# Tuning an antibody Fv against a Parafrankia excisionase-family protein

The target is a DNA binding domain-containing protein of the excisionase family, from Parafrankia. The site combines its C-terminal helix with a neighbouring loop.

Target sequence: MPALASSAVASTSGGHTEPLLTLDEVCSELRITRSTFYDWRLKGLAPKCITLPSRKVRVERSELEAWKAALRDAE

Starting Fv: VH: QVQLVQSGAEVKKPGASVKVSCKASGYTFNVSAHHWVRQAPGQGLEWIGKIVLVYDTTHFNQKFEDRATLTVDRSTSTVYMELSSLRSEDTAVYYCAKLSHGYLAYWGQGTTVTVSS VL: DIQMTQSPSSLSASVGDRVTITCRTSGNINNKLAWYQQKPGKAPKLLIYNANTLADAVPSRFSGSGSGTDYTLTISSLQPEDFATYYCQHRYSLPWTFGGGTKVEIK

In silico complex, binder last:
Amino acid sequence: MPALASSAVASTSGGHTEPLLTLDEVCSELRITRSTFYDWRLKGLAPKCITLPSRKVRVERSELEAWKAALRDAE
Amino acid sequence: QVQLVQSGAEVKKPGASVKVSCKASGYTFNVSAHHWVRQAPGQGLEWIGKIVLVYDTTHFNQKFEDRATLTVDRSTSTVYMELSSLRSEDTAVYYCAKLSHGYLAYWGQGTTVTVSS
Amino acid sequence: DIQMTQSPSSLSASVGDRVTITCRTSGNINNKLAWYQQKPGKAPKLLIYNANTLADAVPSRFSGSGSGTDYTLTISSLQPEDFATYYCQHRYSLPWTFGGGTKVEIK
Repeated sequence: MPALASSAVASTSGGHTEPLLTLDEVCSELRITRSTFYDWRLKGLAPKCITLPSRKVRVERSELEAWKAALRDAE
Repeated sequence: QVQLVQSGAEVKKPGASVKVSCKASGYTFNVSAHHWVRQAPGQGLEWIGKIVLVYDTTHFNQKFEDRATLTVDRSTSTVYMELSSLRSEDTAVYYCAKLSHGYLAYWGQGTTVTVSS
Repeated sequence: DIQMTQSPSSLSASVGDRVTITCRTSGNINNKLAWYQQKPGKAPKLLIYNANTLADAVPSRFSGSGSGTDYTLTISSLQPEDFATYYCQHRYSLPWTFGGGTKVEIK
């Protein structure tokens, strides 16, 4: 089996745990630029982030969905 | 986890003002809306208004529009409700609340405001 | 303003009874209705939203039904912990309004 076909499975340690989203994945899903995301983050408007020991930024799927829900509720 | 913690009980004289705080945690504060609801002793629930932080707007029940003010301190994740020109009929428990699924799912513990001579 | 009329205003029932509470609205609210439970000295707790959707961690004995201007909260088998006051509330338009409440007393 190709290694690429199981990369999400190979990286999963808790079975049902979703992978952490990268900044690029979040920006793509929201259809925004990285610059916009950083501006939102500065203003406290961005989804809650996790900073890894490597200093790379990640977002939990649950946090992104809660953030979207909060915007829907604000309308 | 969402938490809303309100300031303590207040006793006021008629004509005074009261300012109730609601400190929020566990969510992205600045994209949220916060609602205020009151309940007079032995009575039902009454919606006062909301502050919509992402759009920096406020909306009030017309009953309160000339006396109520909703403000925010974004640095402390705290929203405030101020009610001026207090009357005895403003004696109530005041709640802050946050939506989930479009409905008031998270509530503060309530702040008792007593207006008496 | 949309007026919310709950009935009955109070009721007494025994453990195990089926309890039905109604909420009538002065205009169509298009299922934008919630039910709340409130126990003495406590904040309201969301039970049902969007007329018929059970909120998280709410026992399945609670259900909501109705449409248009007529809505119902049902407790299929009343338990001692269900002693409380129940409120309906709409979010169809501003201002949001609540029903007058239904106090449920356990015999």

Every structure and binding outcome here is computed, and none is measured. Numbering is sequential along each chain; antibody residues are labelled VH or VL, and unlabelled residues are the target's.

The site spans roughly K43 to K48 and E63 to E75. At the start, CDR-H1 meets K43, L45, W67, L71 and A74, CDR-H2 meets L71 and A74, and CDR-H3 meets D73. All these contacts come from VH.

## The heavy-chain loops along the helix

Mutant 1 combines VH N30K and G102R, and predicted affinity is about unchanged. In CDR-H1, the lysine keeps the asparagine's hydrogen bond to the K43 backbone and also touches G44. In CDR-H3, the arginine keeps the glycine's backbone bond to D73 and adds a salt bridge to E75. The cost of taking charges out of water may offset these additions. The starting design remains the running best.

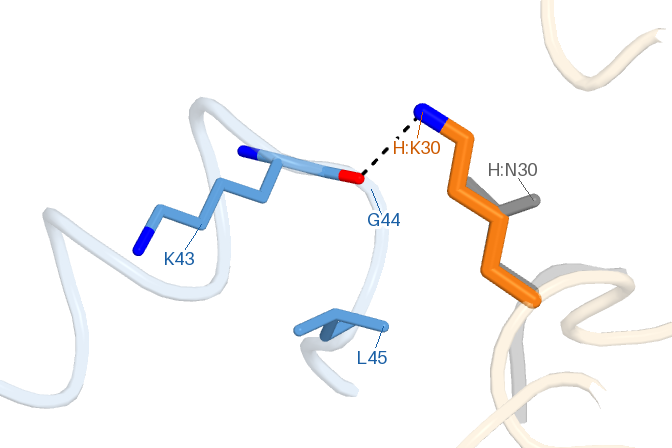
VH N30K beside K43, G44 and L45, with the old side chain gray, the new one orange and target residues blue. In every panel, a dashed line is a polar contact in that particular model; some don't hold up in repeat predictions, and the text doesn't count them.

Mutant 2, VH T28F with V31P, is predicted to destabilize the complex. The threonine rests on W67 and the valine on L45 and L71, but neither replacement can be placed reliably. Proline might distort CDR-H1, although the two effects cannot be separated.

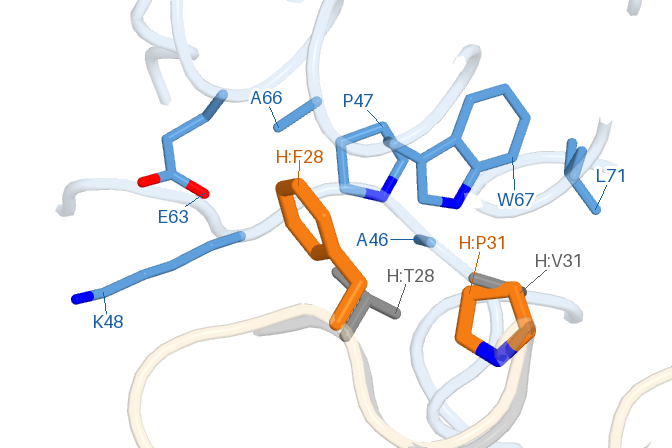
VH T28F and V31P, laid onto the earlier design's pose, near P47, W67 and L71.

Mutant 3 pairs VH A33I with H101P and is predicted to be harmless, without a gain. Isoleucine extends the alanine's A74 contact to D73, and VH Y55 now reaches A74. The proline, like the histidine, only grazes the target. These extra contacts apparently count for little, and neither mutation is kept.

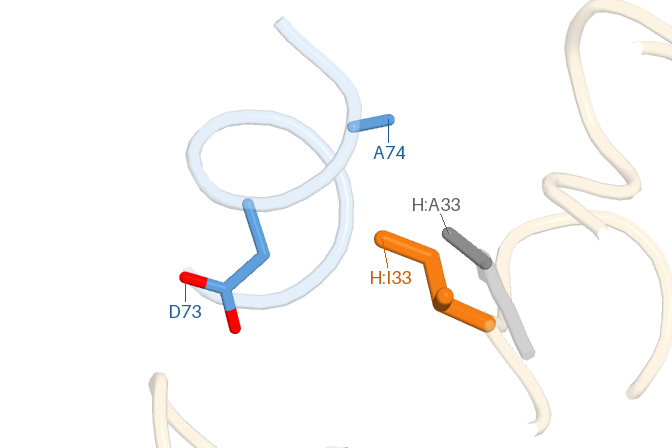
VH A33I beside D73 and A74.

Mutant 4, VH V31I, leaves predicted affinity about where it is. The longer side chain retains L45 and L71 and reaches W67 and A70, while VH T28 gains contacts with L45 and the A46 backbone. VH A33 loses A74, however, which may cancel the benefit. The running best stays as it is.

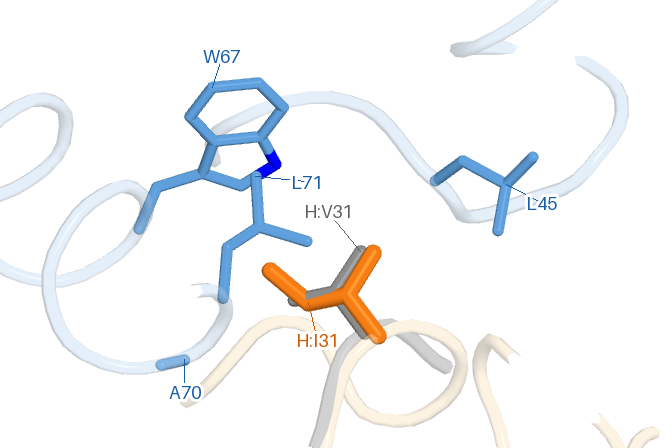
VH V31I among L45, W67, A70 and L71.

Mutant 5, VH V52I in CDR-H2, is expected to have little effect on affinity. Both side chains lie against A74, so the added methyl group finds no new partner. Valine stays.

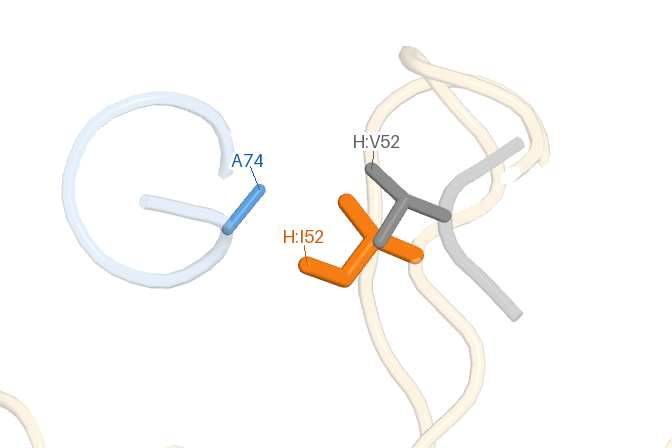
VH V52I next to A74.

Mutant 6, VH L99Y in CDR-H3, is predicted to be harmful. Leucine sits against D73, whereas the tyrosine's placement is uncertain. The ring may be too bulky here, but no dependable contacts explain the loss.

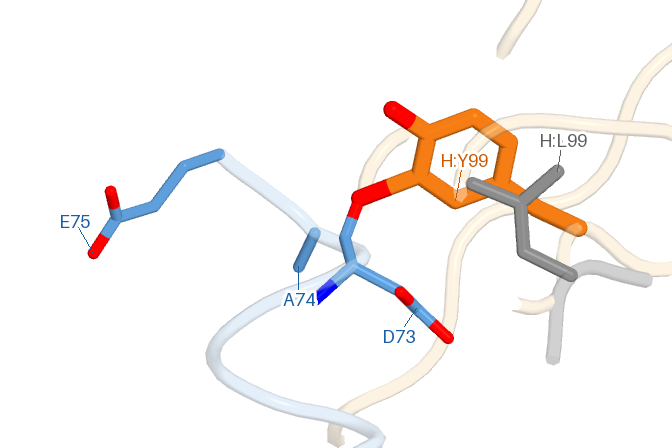
VH L99Y near D73, A74 and E75.

## The W67 surface and the target's tail

Mutant 7, VH T28Y, is expected to enhance affinity greatly. Where threonine touches only W67, tyrosine lies against P47, K48, A66 and W67, and hydrogen bonds to E63 and the K48 backbone. It probably suits this spot because its ring covers nonpolar surface between loop and helix while its hydroxyl finds polar partners. Elsewhere, VH N30 shifts its hydrogen bond from the K43 backbone to that of G44, and VH K50 gains one to the E75 backbone. This becomes the running best.

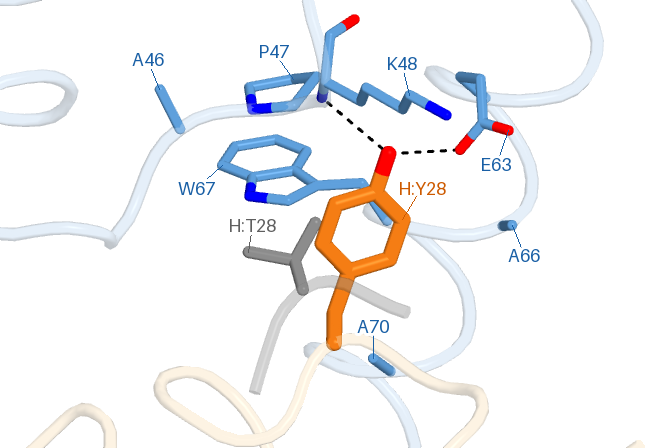
VH T28Y among P47, K48, E63, A66 and W67.

Mutant 8 carries VH Y28W and L99R, and its predicted affinity is far lower. The tyrosine's network and the leucine's D73 contact give way to side chains with no trustworthy modelled position. Arginine near an aspartate looks attractive on paper, but either mutation could be responsible.

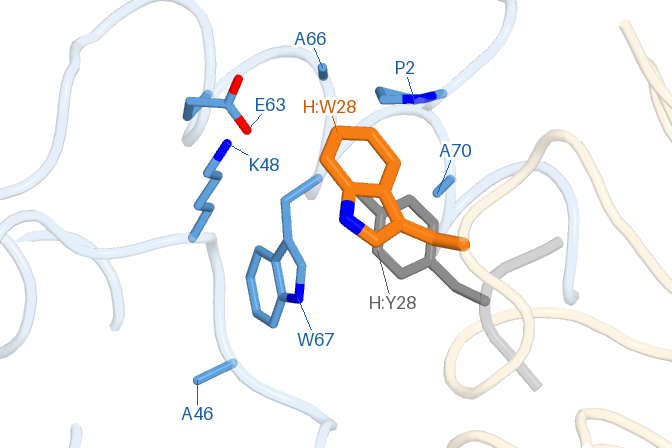
VH Y28W near K48, E63, A66 and W67.

Mutant 9, VH V31I with Y55R, is predicted to boost binding. Isoleucine again adds W67 and A70 to the valine's L45 and L71, a good chemical match for this hydrophobic patch. In CDR-H2, a tyrosine with no lasting contact becomes an arginine that hydrogen bonds to the A74 backbone. Positive charge plausibly suits the acidic end of the helix. VH V31I alone has been tried only in the starting design, so neither mutation earns sole credit. Both join VH Y28 in the running best.

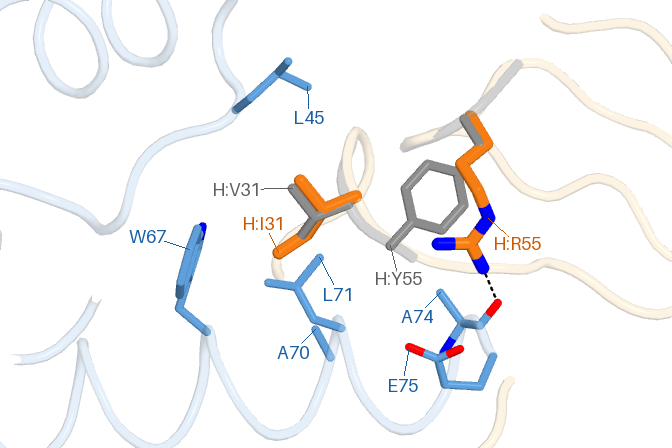
VH V31I and Y55R with L45, W67, A70, L71, A74 and E75.

Mutant 10, VH Y28H with N30E, is predicted to diminish binding sharply. Histidine keeps the E63 hydrogen bond and the helix contacts but loses P47 and K48. Glutamate touches G44 without the asparagine's hydrogen bond, and VH A33 loses A74. Both mutations may loosen the hold on the target's loop.

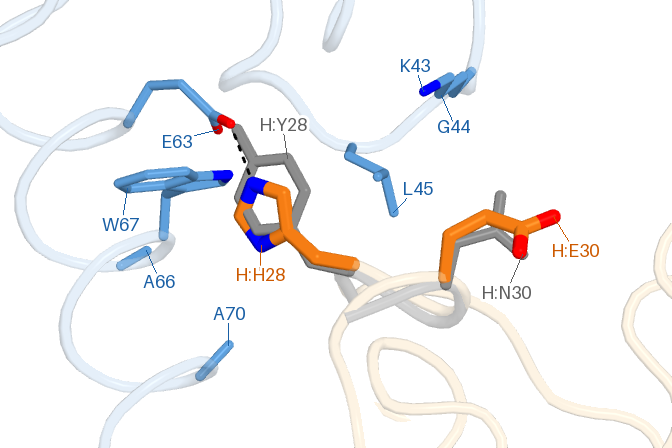
VH Y28H and N30E near G44, E63, A66 and W67.

With VH Y28S and L99P, mutant 11 has much lower predicted affinity. Serine makes no persistent contact, suggesting that a hydroxyl needs the ring's reach to be useful here. Proline still touches D73 and the VH H101 backbone gains a bond to it, while VH I31 loses L71.

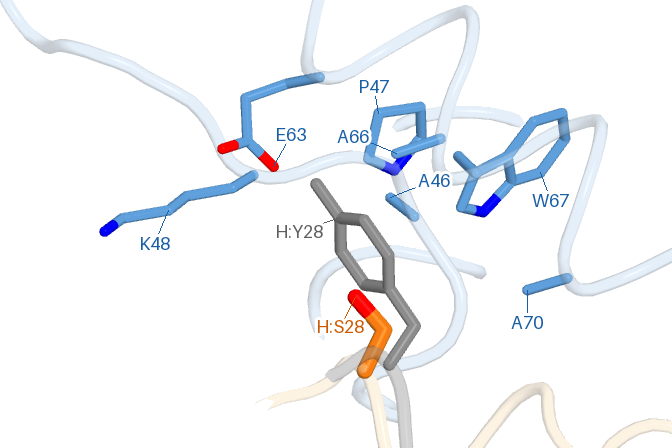
VH Y28S near P47, K48, E63 and W67.

Mutant 12 carries VH L99P alone and is expected to reduce affinity. The D73 contact survives and the VH H101 backbone bond appears again, so the contacts do not explain the result; proline may strain CDR-H3. The loss is smaller than in mutant 11, which implies that the serine adds damage of its own there.

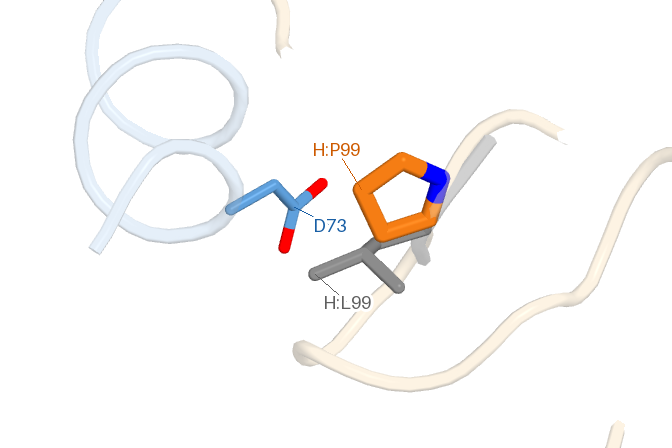
VH L99P beside D73.

## CDR-H1 and the flanking contacts

Mutant 13, VH I31N with R55K, is predicted to destabilize the complex severely. Asparagine hydrogen bonds to W67 and the L45 backbone and still touches L45 and L71, but gives up the isoleucine's nonpolar contact with W67 and A70. Lysine trades the arginine's A74 backbone bond for a salt bridge to E75. VH A33 and V52 also reach E75, and VH H101 bonds to D73, while VH V54 loses L71. The new polar contacts may fail to repay the lost hydrophobic burial, though neither mutation is isolated.

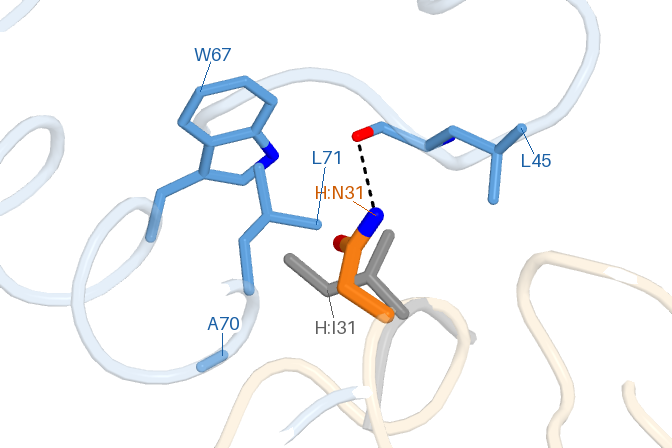
VH I31N among L45, W67, A70 and L71.

Mutant 14, VH N30K with G102K, is predicted to be helpful. VH K30 leans on G44 in place of the asparagine's hydrogen bond. VH K102 keeps the backbone bond to D73 and adds contact with R72, which, given their like charges, probably involves the hydrocarbon part of the lysine. Extra positive charge may also complement the acidic tail, but the similar pair in mutant 1 brings no gain, so the benefit seems to depend on the background or on lysine versus arginine. Both mutations enter the running best.

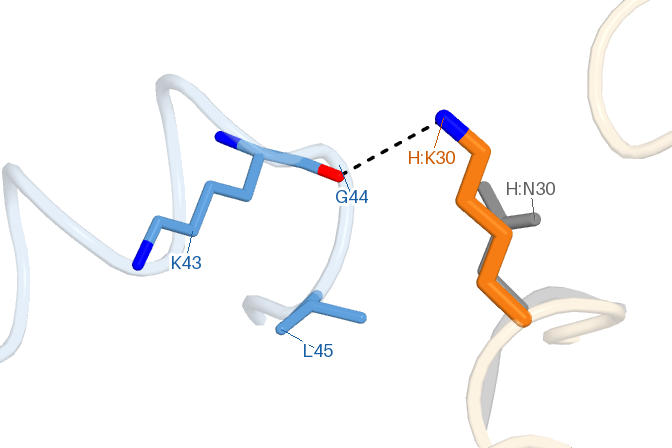
VH N30K beside K43, G44 and L45.

Mutant 15 is VH Y28W alone, and predicted affinity falls steeply. Tryptophan lies against E63, A66 and W67, but loses P47, K48 and the tyrosine's hydrogen bonds. A larger aromatic ring apparently cannot replace a well-placed phenol.

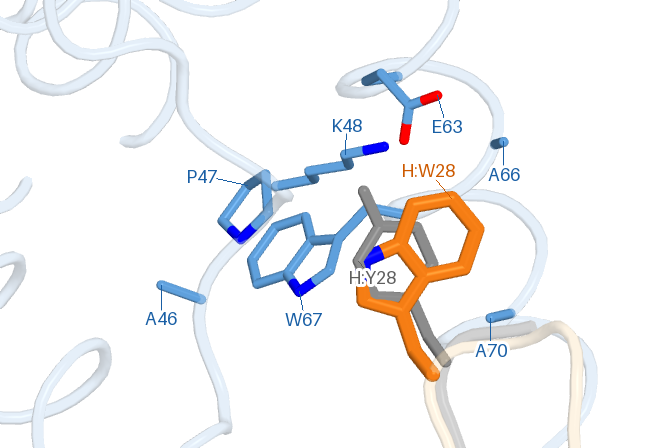
VH Y28W near P47, K48, E63, A66 and W67.

Mutant 16, VH Y28E with L99A, is expected to reduce affinity greatly. Glutamate gives up the tyrosine's network and brings a negative charge close to E63, where repulsion is likely. Alanine retains the D73 contact, and its own effect is unresolved. Hydrogen bonds from VH K50 to the E75 backbone and from the VH H101 backbone to D73 do not compensate.

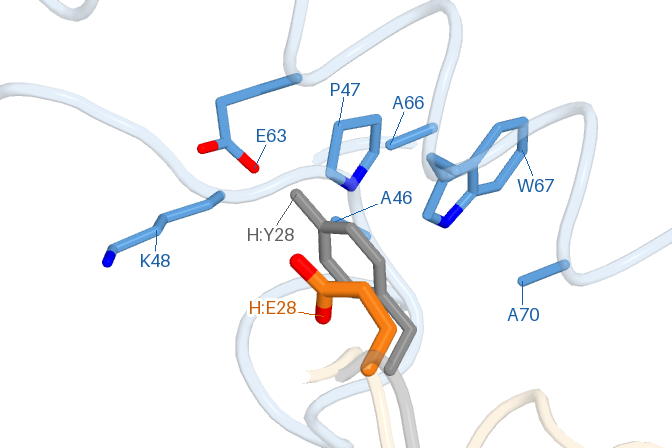
VH Y28E near K48, E63 and W67.

## The interface as a whole

The best design overall is mutant 14, which carries VH T28Y, N30K, V31I, Y55R and G102K with VL unchanged. Its interface is modelled with confidence, and its predicted affinity is far higher than the starting design's.

Final Fv: VH: QVQLVQSGAEVKKPGASVKVSCKASGYYFKISAHHWVRQAPGQGLEWIGKIVLVRDTTHFNQKFEDRATLTVDRSTSTVYMELSSLRSEDTAVYYCAKLSHKYLAYWGQGTTVTVSS VL: DIQMTQSPSSLSASVGDRVTITCRTSGNINNKLAWYQQKPGKAPKLLIYNANTLADAVPSRFSGSGSGTDYTLTISSLQPEDFATYYCQHRYSLPWTFGGGTKVEIK

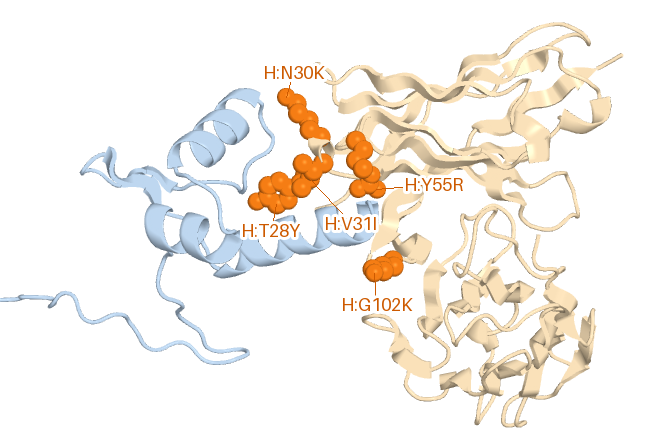
The final complex, with the target pale blue, the binder pale orange and the side chains that differ from the start as orange spheres.

Above all, the predictions favor tyrosine at VH 28, bridging P47 and K48 in the loop to E63, A66 and W67 in the helix. Beside it, they favor a hydrophobic side chain at VH 31, with isoleucine covering L45, W67, A70 and L71. Toward the tail, leucine suits VH 99 against D73, while VH A33 and V52 suffice at A74, where larger replacements show no benefit. At the edges, the favored design has arginine at VH 55 and lysines at VH 30 and 102, though each is supported only as part of a pair.

The predictions argue against tryptophan at VH 28 and against tyrosine or proline at VH 99. Paired mutations also cast doubt on the other replacements tried at VH 28, and on proline or asparagine at VH 31. An added salt bridge to E75 is not enough reason to keep a mutation, since neither mutant that forms one is predicted to bind better.